An arginine stood out on one helix of the target, with a cluster of the binder's acidic side chains gathered around it. That target was a DUF4258 domain-containing protein from a Deltaproteobacteria bacterium, and its partner was a helical minibinder of 87 residues. Every structure and change in binding here came from a computational model of the interface, not from measurement.

The target sequence was: MDALPPQWRDTVRKCAKQGAIEWRTHALHRMLQRGITRGEVVETLLDGELIEAYPQDSPFPRGLLFHMNQQPLHVAASCDLETMTVHIHTAYRPDSEYFLPDFKTRRIS

The binder started as: SLSENYSEEEILEIVRTLARQYERGEISATQFMDKLEGYGLVDMDEILAYLARIFKGDKERYRRFLEKMLREFVIDFEDYKEQLRLL

Computed backbone of the complex, before any changes:
């Protein structure tokens, strides 16, 4: 059972600072509908806590990041460590039916 | 968008083929969404409407497909809840 590559989190941060972000079209479309801004996602890439790791995801290792500013936000992102590009797959507000009040721990369903 | 170049029936068959490939693990979640985008299908509400039609009559299979989509970050929890409510 593998963790994310050790450089993954710092690389994601660098990508965010450099604007090397691939906004997948479906992610942008849903963000608009959910009232989630690109700025909130960028803050989450920079300051967010890695709460789940999917090192075996294809084509690039994926992480679930959590950040709390005015509202909680989860961002599922993968990072192409070779090209230094972070890909935004989805962003959503954690739902109390599925996460504990810490916004990080999944409820047993 | 590229979806404007296809009939309703053509779009349904495109989604059916890609959904089967994704369900069987022949393509990843990323590939599934990229291929849908290549056909101009970028609105998840439209995609889910086609999927619901494709899986009509097989509620348990559709539930498992939705769970895979949720687990692999193709849909969010609001999408998942709405689709389950419609079953």
């Amino acid at each position: 059972m593998d963790a994310l590559p050790p450089q993954w989190r710092d690389t994601v941060r660098k990508c965010a600072k450099q604007g090397a972000i691939e906004w997948r079209t479906h992610a942008l479309h849903r963000m608009l509908q959910r009232g989630i801004t690109r700025g909130e996602v960028v803050e989450t890439l920079l300051d967010g806590e890695l709460i789940e790791a999917y090192p075996q995801d294809s084509p690039f290792p994926r992480g679930l990041l959590f950040h709390m500013n005015q509202q909680p936000l989860h961002v599922a992102a993968s990072c192409d460590l070779e090209t230094m590009t972070v890909h935004i797959h989805t962003a959503y507000r954690p739902d109390s039916e599925y996460f504990l009040p810490d916004f990080k721990t999944r409820r047993i369903s | 968008s590229l979806s404007e170049n296809y009939s309703e029936e053509e779009i349904l068959e495109i989604v059916r083929t890609l959904a089967r490939q994704y369900e069987r693990g022949e393509i990843s979640a990323t590939q599934f969404m990229d291929k849908l985008e290549g056909y101009g299908l970028v609105d998840m509400d439209e995609i889910l409407a086609y999927l619901a039609r494709i899986f009509k009559g097989d509620k348990e299979r559709y539930r498992r497909f939705l769970e895979k989509m949720l687990r692999e970050f193709v849909i969010d929890f609001e999408d998942y809840k709405e689709q389950l409510r419609l079953l």

The first design combined F73Y and D79N. The binder's Phe73, in a loop, had rested against the target's Tyr54, Arg62, Leu64, Ala76 and Thr90, while Asp79, on helix 5, had formed salt bridges with the target's Arg30 and that prominent arginine, Arg34. Predicted affinity fell sharply. The tyrosine added hydrogen bonds to the target's Glu52 and Tyr54, but the asparagine hardly reached the arginines. Losing the charge may have outweighed the new bonds.

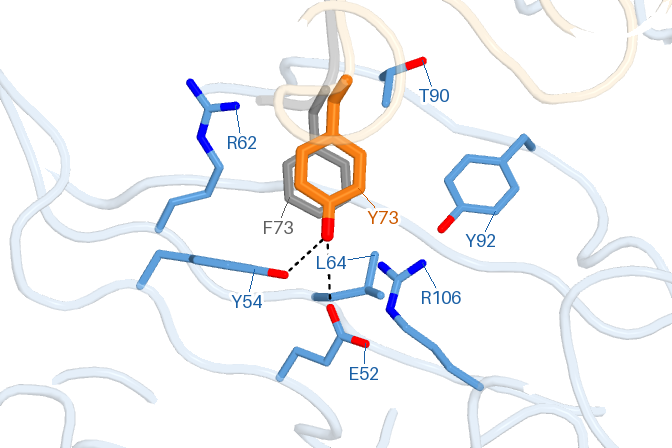
F73Y is shown with the old side chain gray, the new one orange, and target residues, including Glu52, Tyr54 and Arg62, blue. Each close-up shows one of several predicted models, with close polar atoms joined by dashes; a bond that most other predictions lack is treated as absent in the text.

Again from the start came E37N and D43T. Glu37, on binder helix 2, had hydrogen-bonded to the target's Thr25, and the loop residue Asp43 had leaned on the target's His29. The ranking hardly moved. Threonine kept the His29 contact, while asparagine only grazed the target's His26, suggesting that the bond to Thr25 was dispensable.

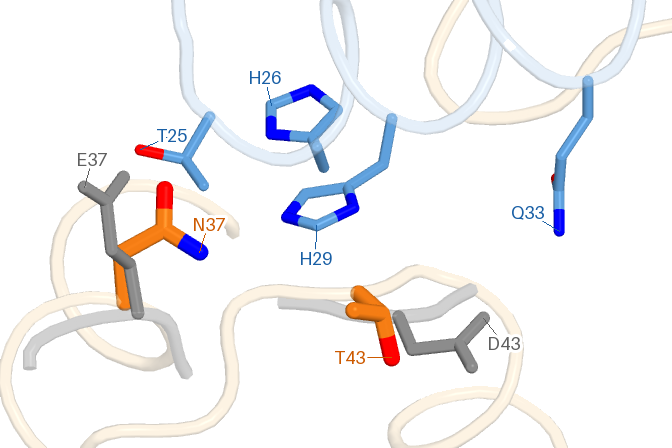
E37N and D43T appear beside target residues Thr25, His26, His29 and Gln33.

Next were S28T and F73A, both in binder loops. Ser28 had just brushed the target's Ser58, and Phe73 had covered the target patch around Tyr54 and Leu64. This design ranked better and became the running best. Alanine gave up most of that packing, but the binder's Thr28 and Thr30 now hydrogen-bonded to the target's Asp57. A closer fit to that target loop may explain the gain, though either substitution could have allowed it.

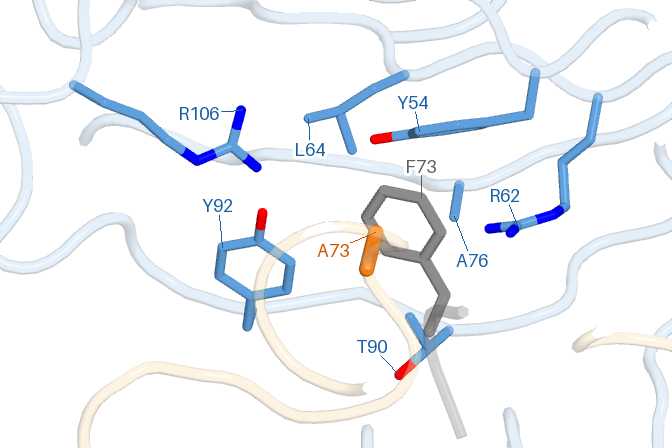
F73A is shown among target residues including Tyr54, Arg62, Leu64 and Thr90.

On that background came M44Y and D79M. Met44, on binder helix 3, had lain against the target's Arg30, and Asp79 had paired with both Arg30 and Arg34. The design ranked far worse. The tyrosine turned to the target's His26, and the new methionine touched Arg30 without offering it a charge. The missing salt bridges were a likely cause.

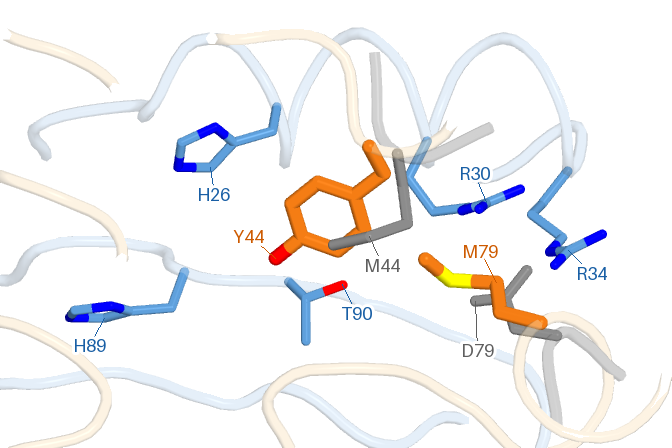
M44Y and D79M appear with target residues including His26, Arg30 and Arg34.

Another design paired L70F with K81R. Leu70, on binder helix 4, had touched the target's Tyr98, and Lys81, on helix 5, had made salt bridges to the target's Asp95 and Glu97. Predicted affinity held about level, so neither was kept. Phenylalanine also reached the target's Phe99, while arginine retained Glu97 and traded Asp95 for Tyr98. Each substitution preserved the general chemistry, and gains and losses perhaps balanced.

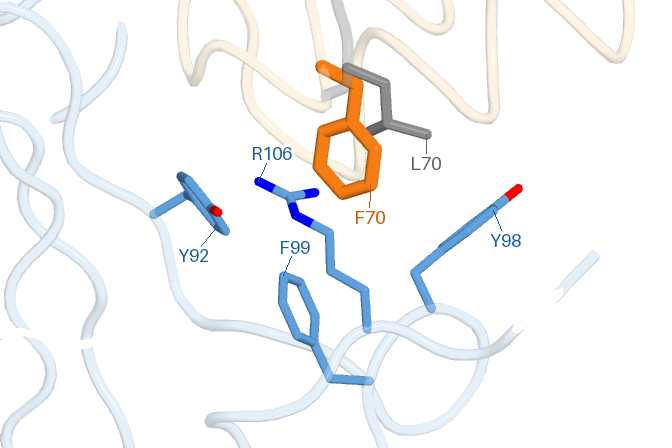
L70F is drawn with target residues Tyr92, Tyr98, Phe99 and Arg106.

Then came A73R and F77Y. The binder's Ala73 had skimmed the target's strands, and Phe77, on helix 5, had rested on the target's Asp95, Glu97 and Tyr98. There was a large fall in predicted affinity. The arginine found a salt bridge to the target's Glu52 but sat near its positively charged Arg106, and some contacts with the target's Asp57 and Ser58 disappeared. Repulsion or crowding was plausible, although the tyrosine may have contributed.

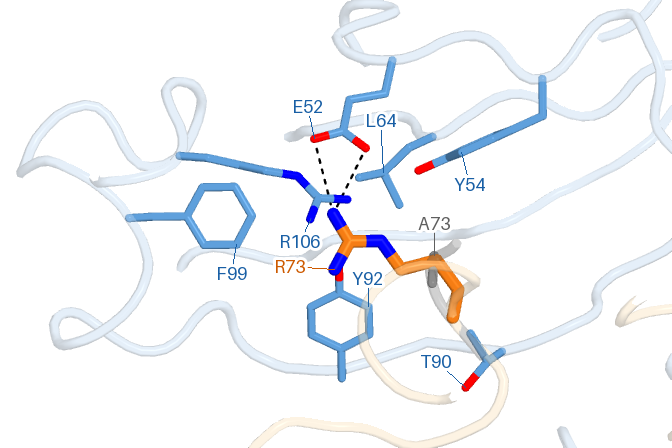
A73R appears among target residues including Glu52, Tyr92 and Arg106.

D76L and D79P followed. Asp76, in a binder loop, had paired with the target's Arg34 and touched its Tyr92, while Asp79 had bridged Arg30 and Arg34. This ranked far worse than the running best. Neither new residue held a lasting contact, and the binder docked differently. Removing the acids probably released an anchor, and proline may also have strained its helix.

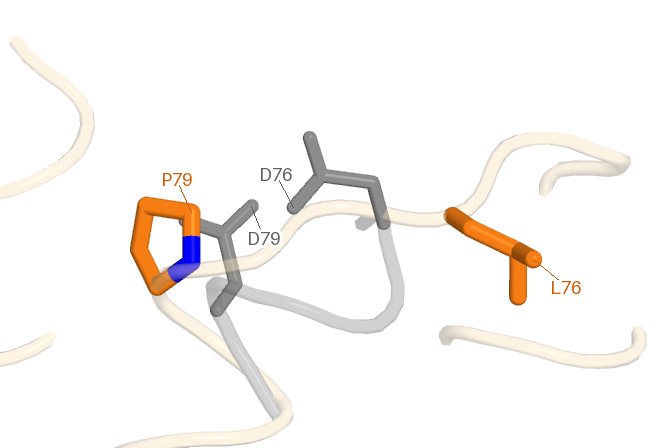
D76L and D79P are shown with the old binder laid onto the new pose.

The next substitutions were T30Y and V42S. Thr30, on binder helix 2, had bonded to the target's Asp57 and touched its His89, and the loop residue Val42 had sat against the target's Thr25 and His29. Predicted affinity fell. The tyrosine bonded instead to the target's Arg24 and His87, the serine kept only Thr25, and the binder shifted, losing its hold on Asp57. The ring may have been too large for the original seating.

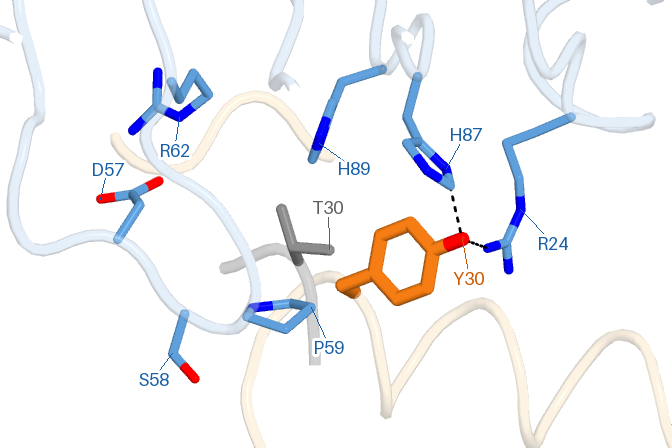
T30Y is drawn with target residues including Arg24, Asp57, Pro59 and His87.

R71L was then combined with D79K. Arg71, on binder helix 4, had made only glancing contacts, including with the target's Glu52 and Arg106, whereas Asp79 had engaged the target's Arg30 and Arg34. The result ranked far worse. The binder adopted another pose, with neither new side chain steadily on the target. Most likely, the arginines repelled a lysine where they had attracted an aspartate.

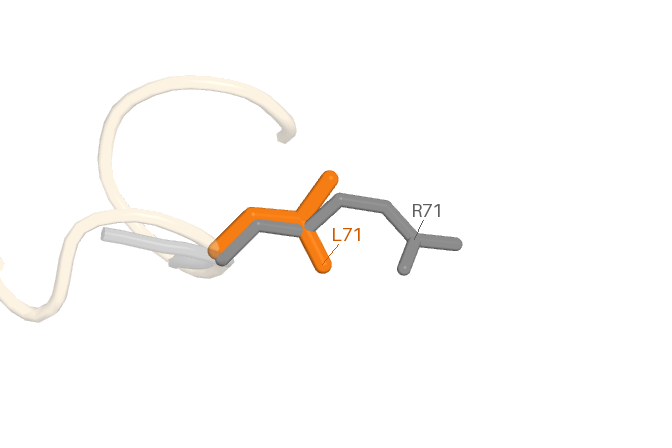
R71L is shown with the old binder superimposed on the new pose.

In the design with E37K and E72R, both substitutions replaced binder glutamates. Glu37 had bonded to the target's Thr25, and Glu72, on helix 4, had made a backbone hydrogen bond to the target's Arg62. Predicted affinity fell steeply. The new arginine kept that bond and touched the target's Tyr54, while the lysine found no stable partner. Reversing both charges may have been costly against such an arginine-rich surface.

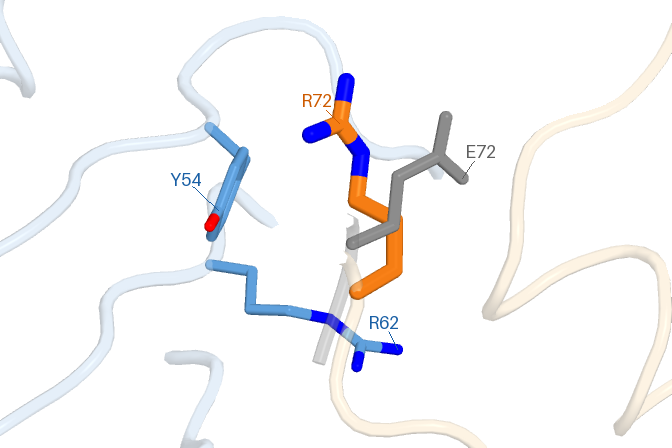
E72R appears beside target residues Tyr54 and Arg62.

D43E and F77W came next. In the running best, Asp43 had hydrogen-bonded to the target's Gln33, and Phe77 had lain against the target's Asp95, Glu97 and Tyr98. The design ranked about the same and was set aside. Glutamate moved to the target's His29, and tryptophan kept the packing and added a bond to Glu97. A larger ring apparently fitted, without any evident benefit.

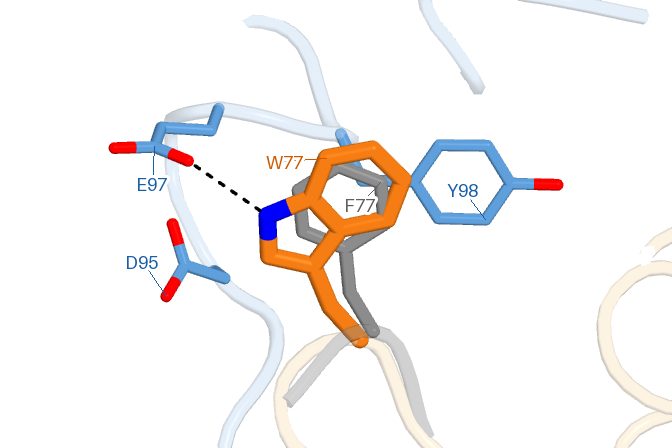
F77W is drawn with target residues Asp95, Glu97 and Tyr98.

Then R20E was paired with F77A. Arg20, on binder helix 1, had made no lasting contact, while Phe77 had occupied the target loop around Tyr98. Predicted affinity rose, and both substitutions entered the running best. Glu20 stayed off the interface, alanine still touched the target's Asp95 and Tyr98, and the binder's Tyr80 and Lys81 now settled against Tyr98 too. The smaller residue may have let helix 5 approach, though a more negative overall charge could also have helped.

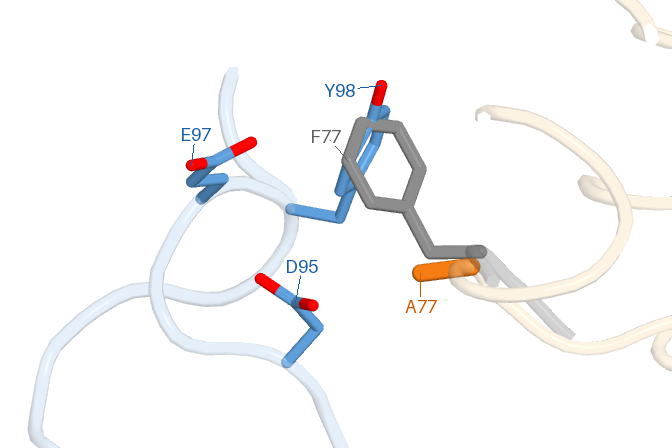
F77A is drawn with target residues Asp95, Glu97 and Tyr98.

From there came D76L and A77V. The binder's Asp76 had held the target's Arg34 and Tyr92, and Ala77 had touched the target's Asp95 and Tyr98. This design ranked far worse. The binder lay in a different orientation, with leucine against the target's Thr25 and valine disengaged. Both designs containing D76L had changed pose, which suggested that the aspartate helped position the binder.

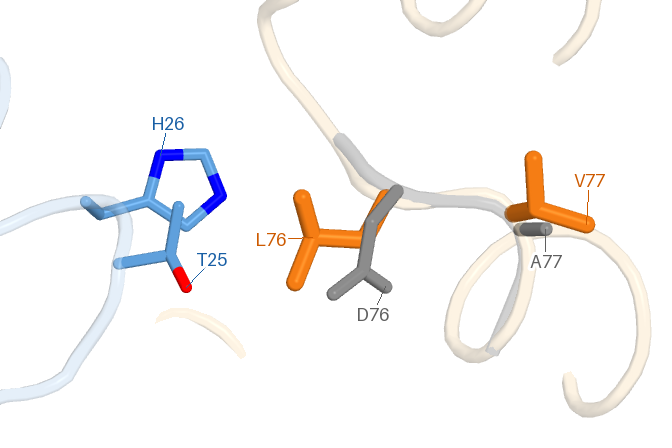
D76L and A77V appear near target residues Thr25 and His26, with the old binder laid onto the new pose.

E37A and D45L were tried together. The binder's Glu37 had by now formed hydrogen bonds with the target's Thr25 and His26, while Asp45, on helix 3, had scarcely reached the target's Arg30 and Gln33. Predicted affinity was essentially unchanged, and the running best stood. Alanine only brushed His26, and leucine rested on Gln33. Either the glutamate's bonds were worth little, or the new packing made up for them.

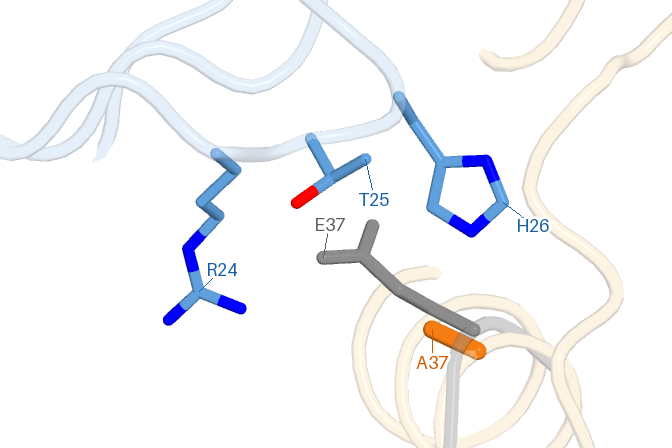
E37A is shown beside target residues Arg24, Thr25 and His26.

T28N and A29G altered neighbours at the start of binder helix 2. Thr28 had bonded to and nestled against the target's Asp57, and Ala29 had lightly touched the target's Asp57 and Arg62. The design ranked worse. Asparagine made only faint contact, glycine made nothing steady, and the binder's Thr30 lost its backbone bond to Asp57. The loss of threonine, the flexibility of glycine, or both may have loosened this corner.

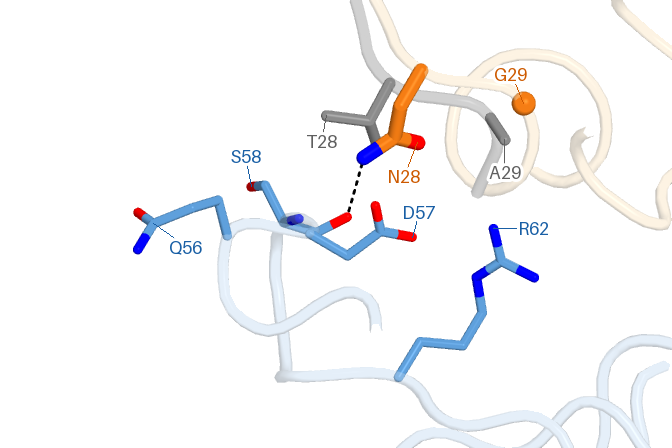
T28N and A29G appear with target residues Gln56, Asp57, Ser58 and Arg62.

Next came E37Q with K81H. The binder's Glu37 had bonded to the target's Thr25 and His26, and Lys81 had paired with the target's Asp95 and Glu97 while touching Tyr98. Predicted affinity fell. Both replacements barely reached the target. Since other neutral residues had been tolerated at binder position 37, the lysine's lost salt bridges seemed the likelier cause.

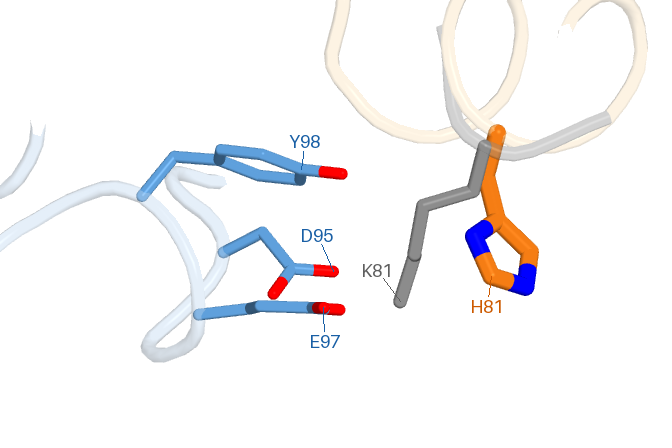
K81H is shown beside target residues Asp95, Glu97 and Tyr98.

M33K was combined with E37A, both on binder helix 2. Met33 had lain against the target's His26, alongside the bonds from Glu37 to that histidine and Thr25. This ranked worse than the running best. Lysine kept contact with His26 and bonded to the backbone of the target's His89, while alanine touched little. E37A had been tolerated earlier, so the cost probably lay in putting a charge where methionine had packed.

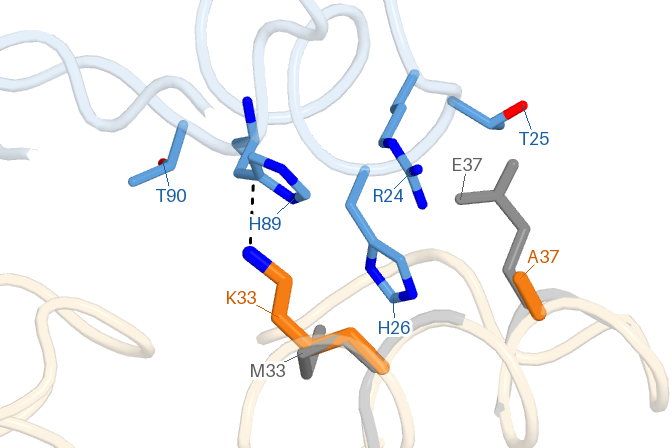
M33K and E37A appear among target residues including Thr25, His26 and His89.

Another design joined M33T and E78H. The binder's Met33 had contacted the target's His26, and Glu78, on helix 5, had formed a salt bridge with the target's Arg34. The outcome was a fall in predicted affinity. Threonine lost touch with the target, and histidine kept the packing on Arg34 but offered a hydrogen bond in place of the salt bridge. Either change could have been responsible.

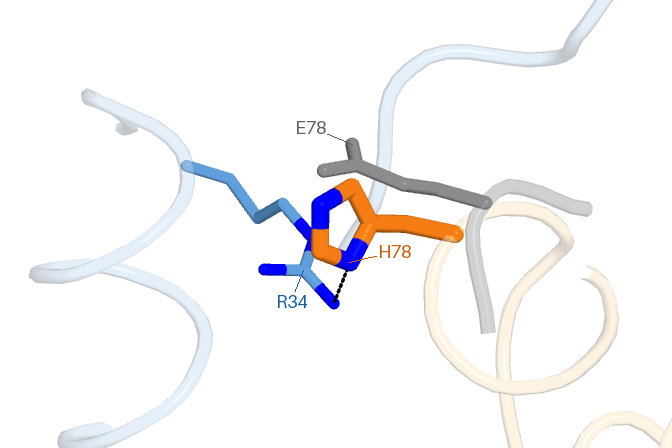
E78H is drawn beside target residue Arg34.

The best design overall therefore carried R20E, S28T, F73A and F77A. It ranked far better than the start, and its interface was predicted with confidence.

Its sequence was: SLSENYSEEEILEIVRTLAEQYERGEITATQFMDKLEGYGLVDMDEILAYLARIFKGDKERYRRFLEKMLREAVIDAEDYKEQLRLL

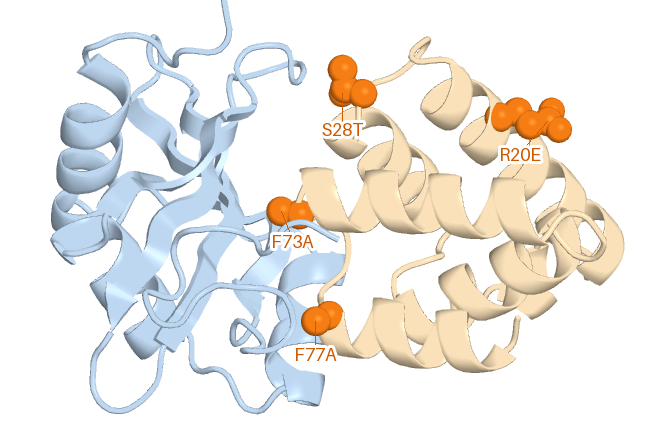
The whole final complex is shown with the target pale blue, the binder pale orange, and the side chains that differ from the start as orange spheres.

So what did this target want from a binder? Substitutions always came in pairs, so the lessons for single positions remained inferences. Above all, the predictions favored acidic side chains at binder positions 76 and 79, and probably 78, facing the target's Arg30 and Arg34. They also favored a long, positive side chain at 81 for the target's Asp95 and Glu97, methionine at 33 against the target's His26, and compact hydrogen-bonding threonines at 28 and 30 beside the target's Asp57.

At binder positions 73 and 77, alanine was enough, even where aromatic rings had touched more of the target. Positions 37, 43 and 45 appeared forgiving, with each accepting a neutral replacement. What the predictions disfavored was removing the acids that faced the arginines, adding positive charge at interface positions such as 33, 37, 72, 73 and 79, and putting bulk or flexibility at the start of binder helix 2.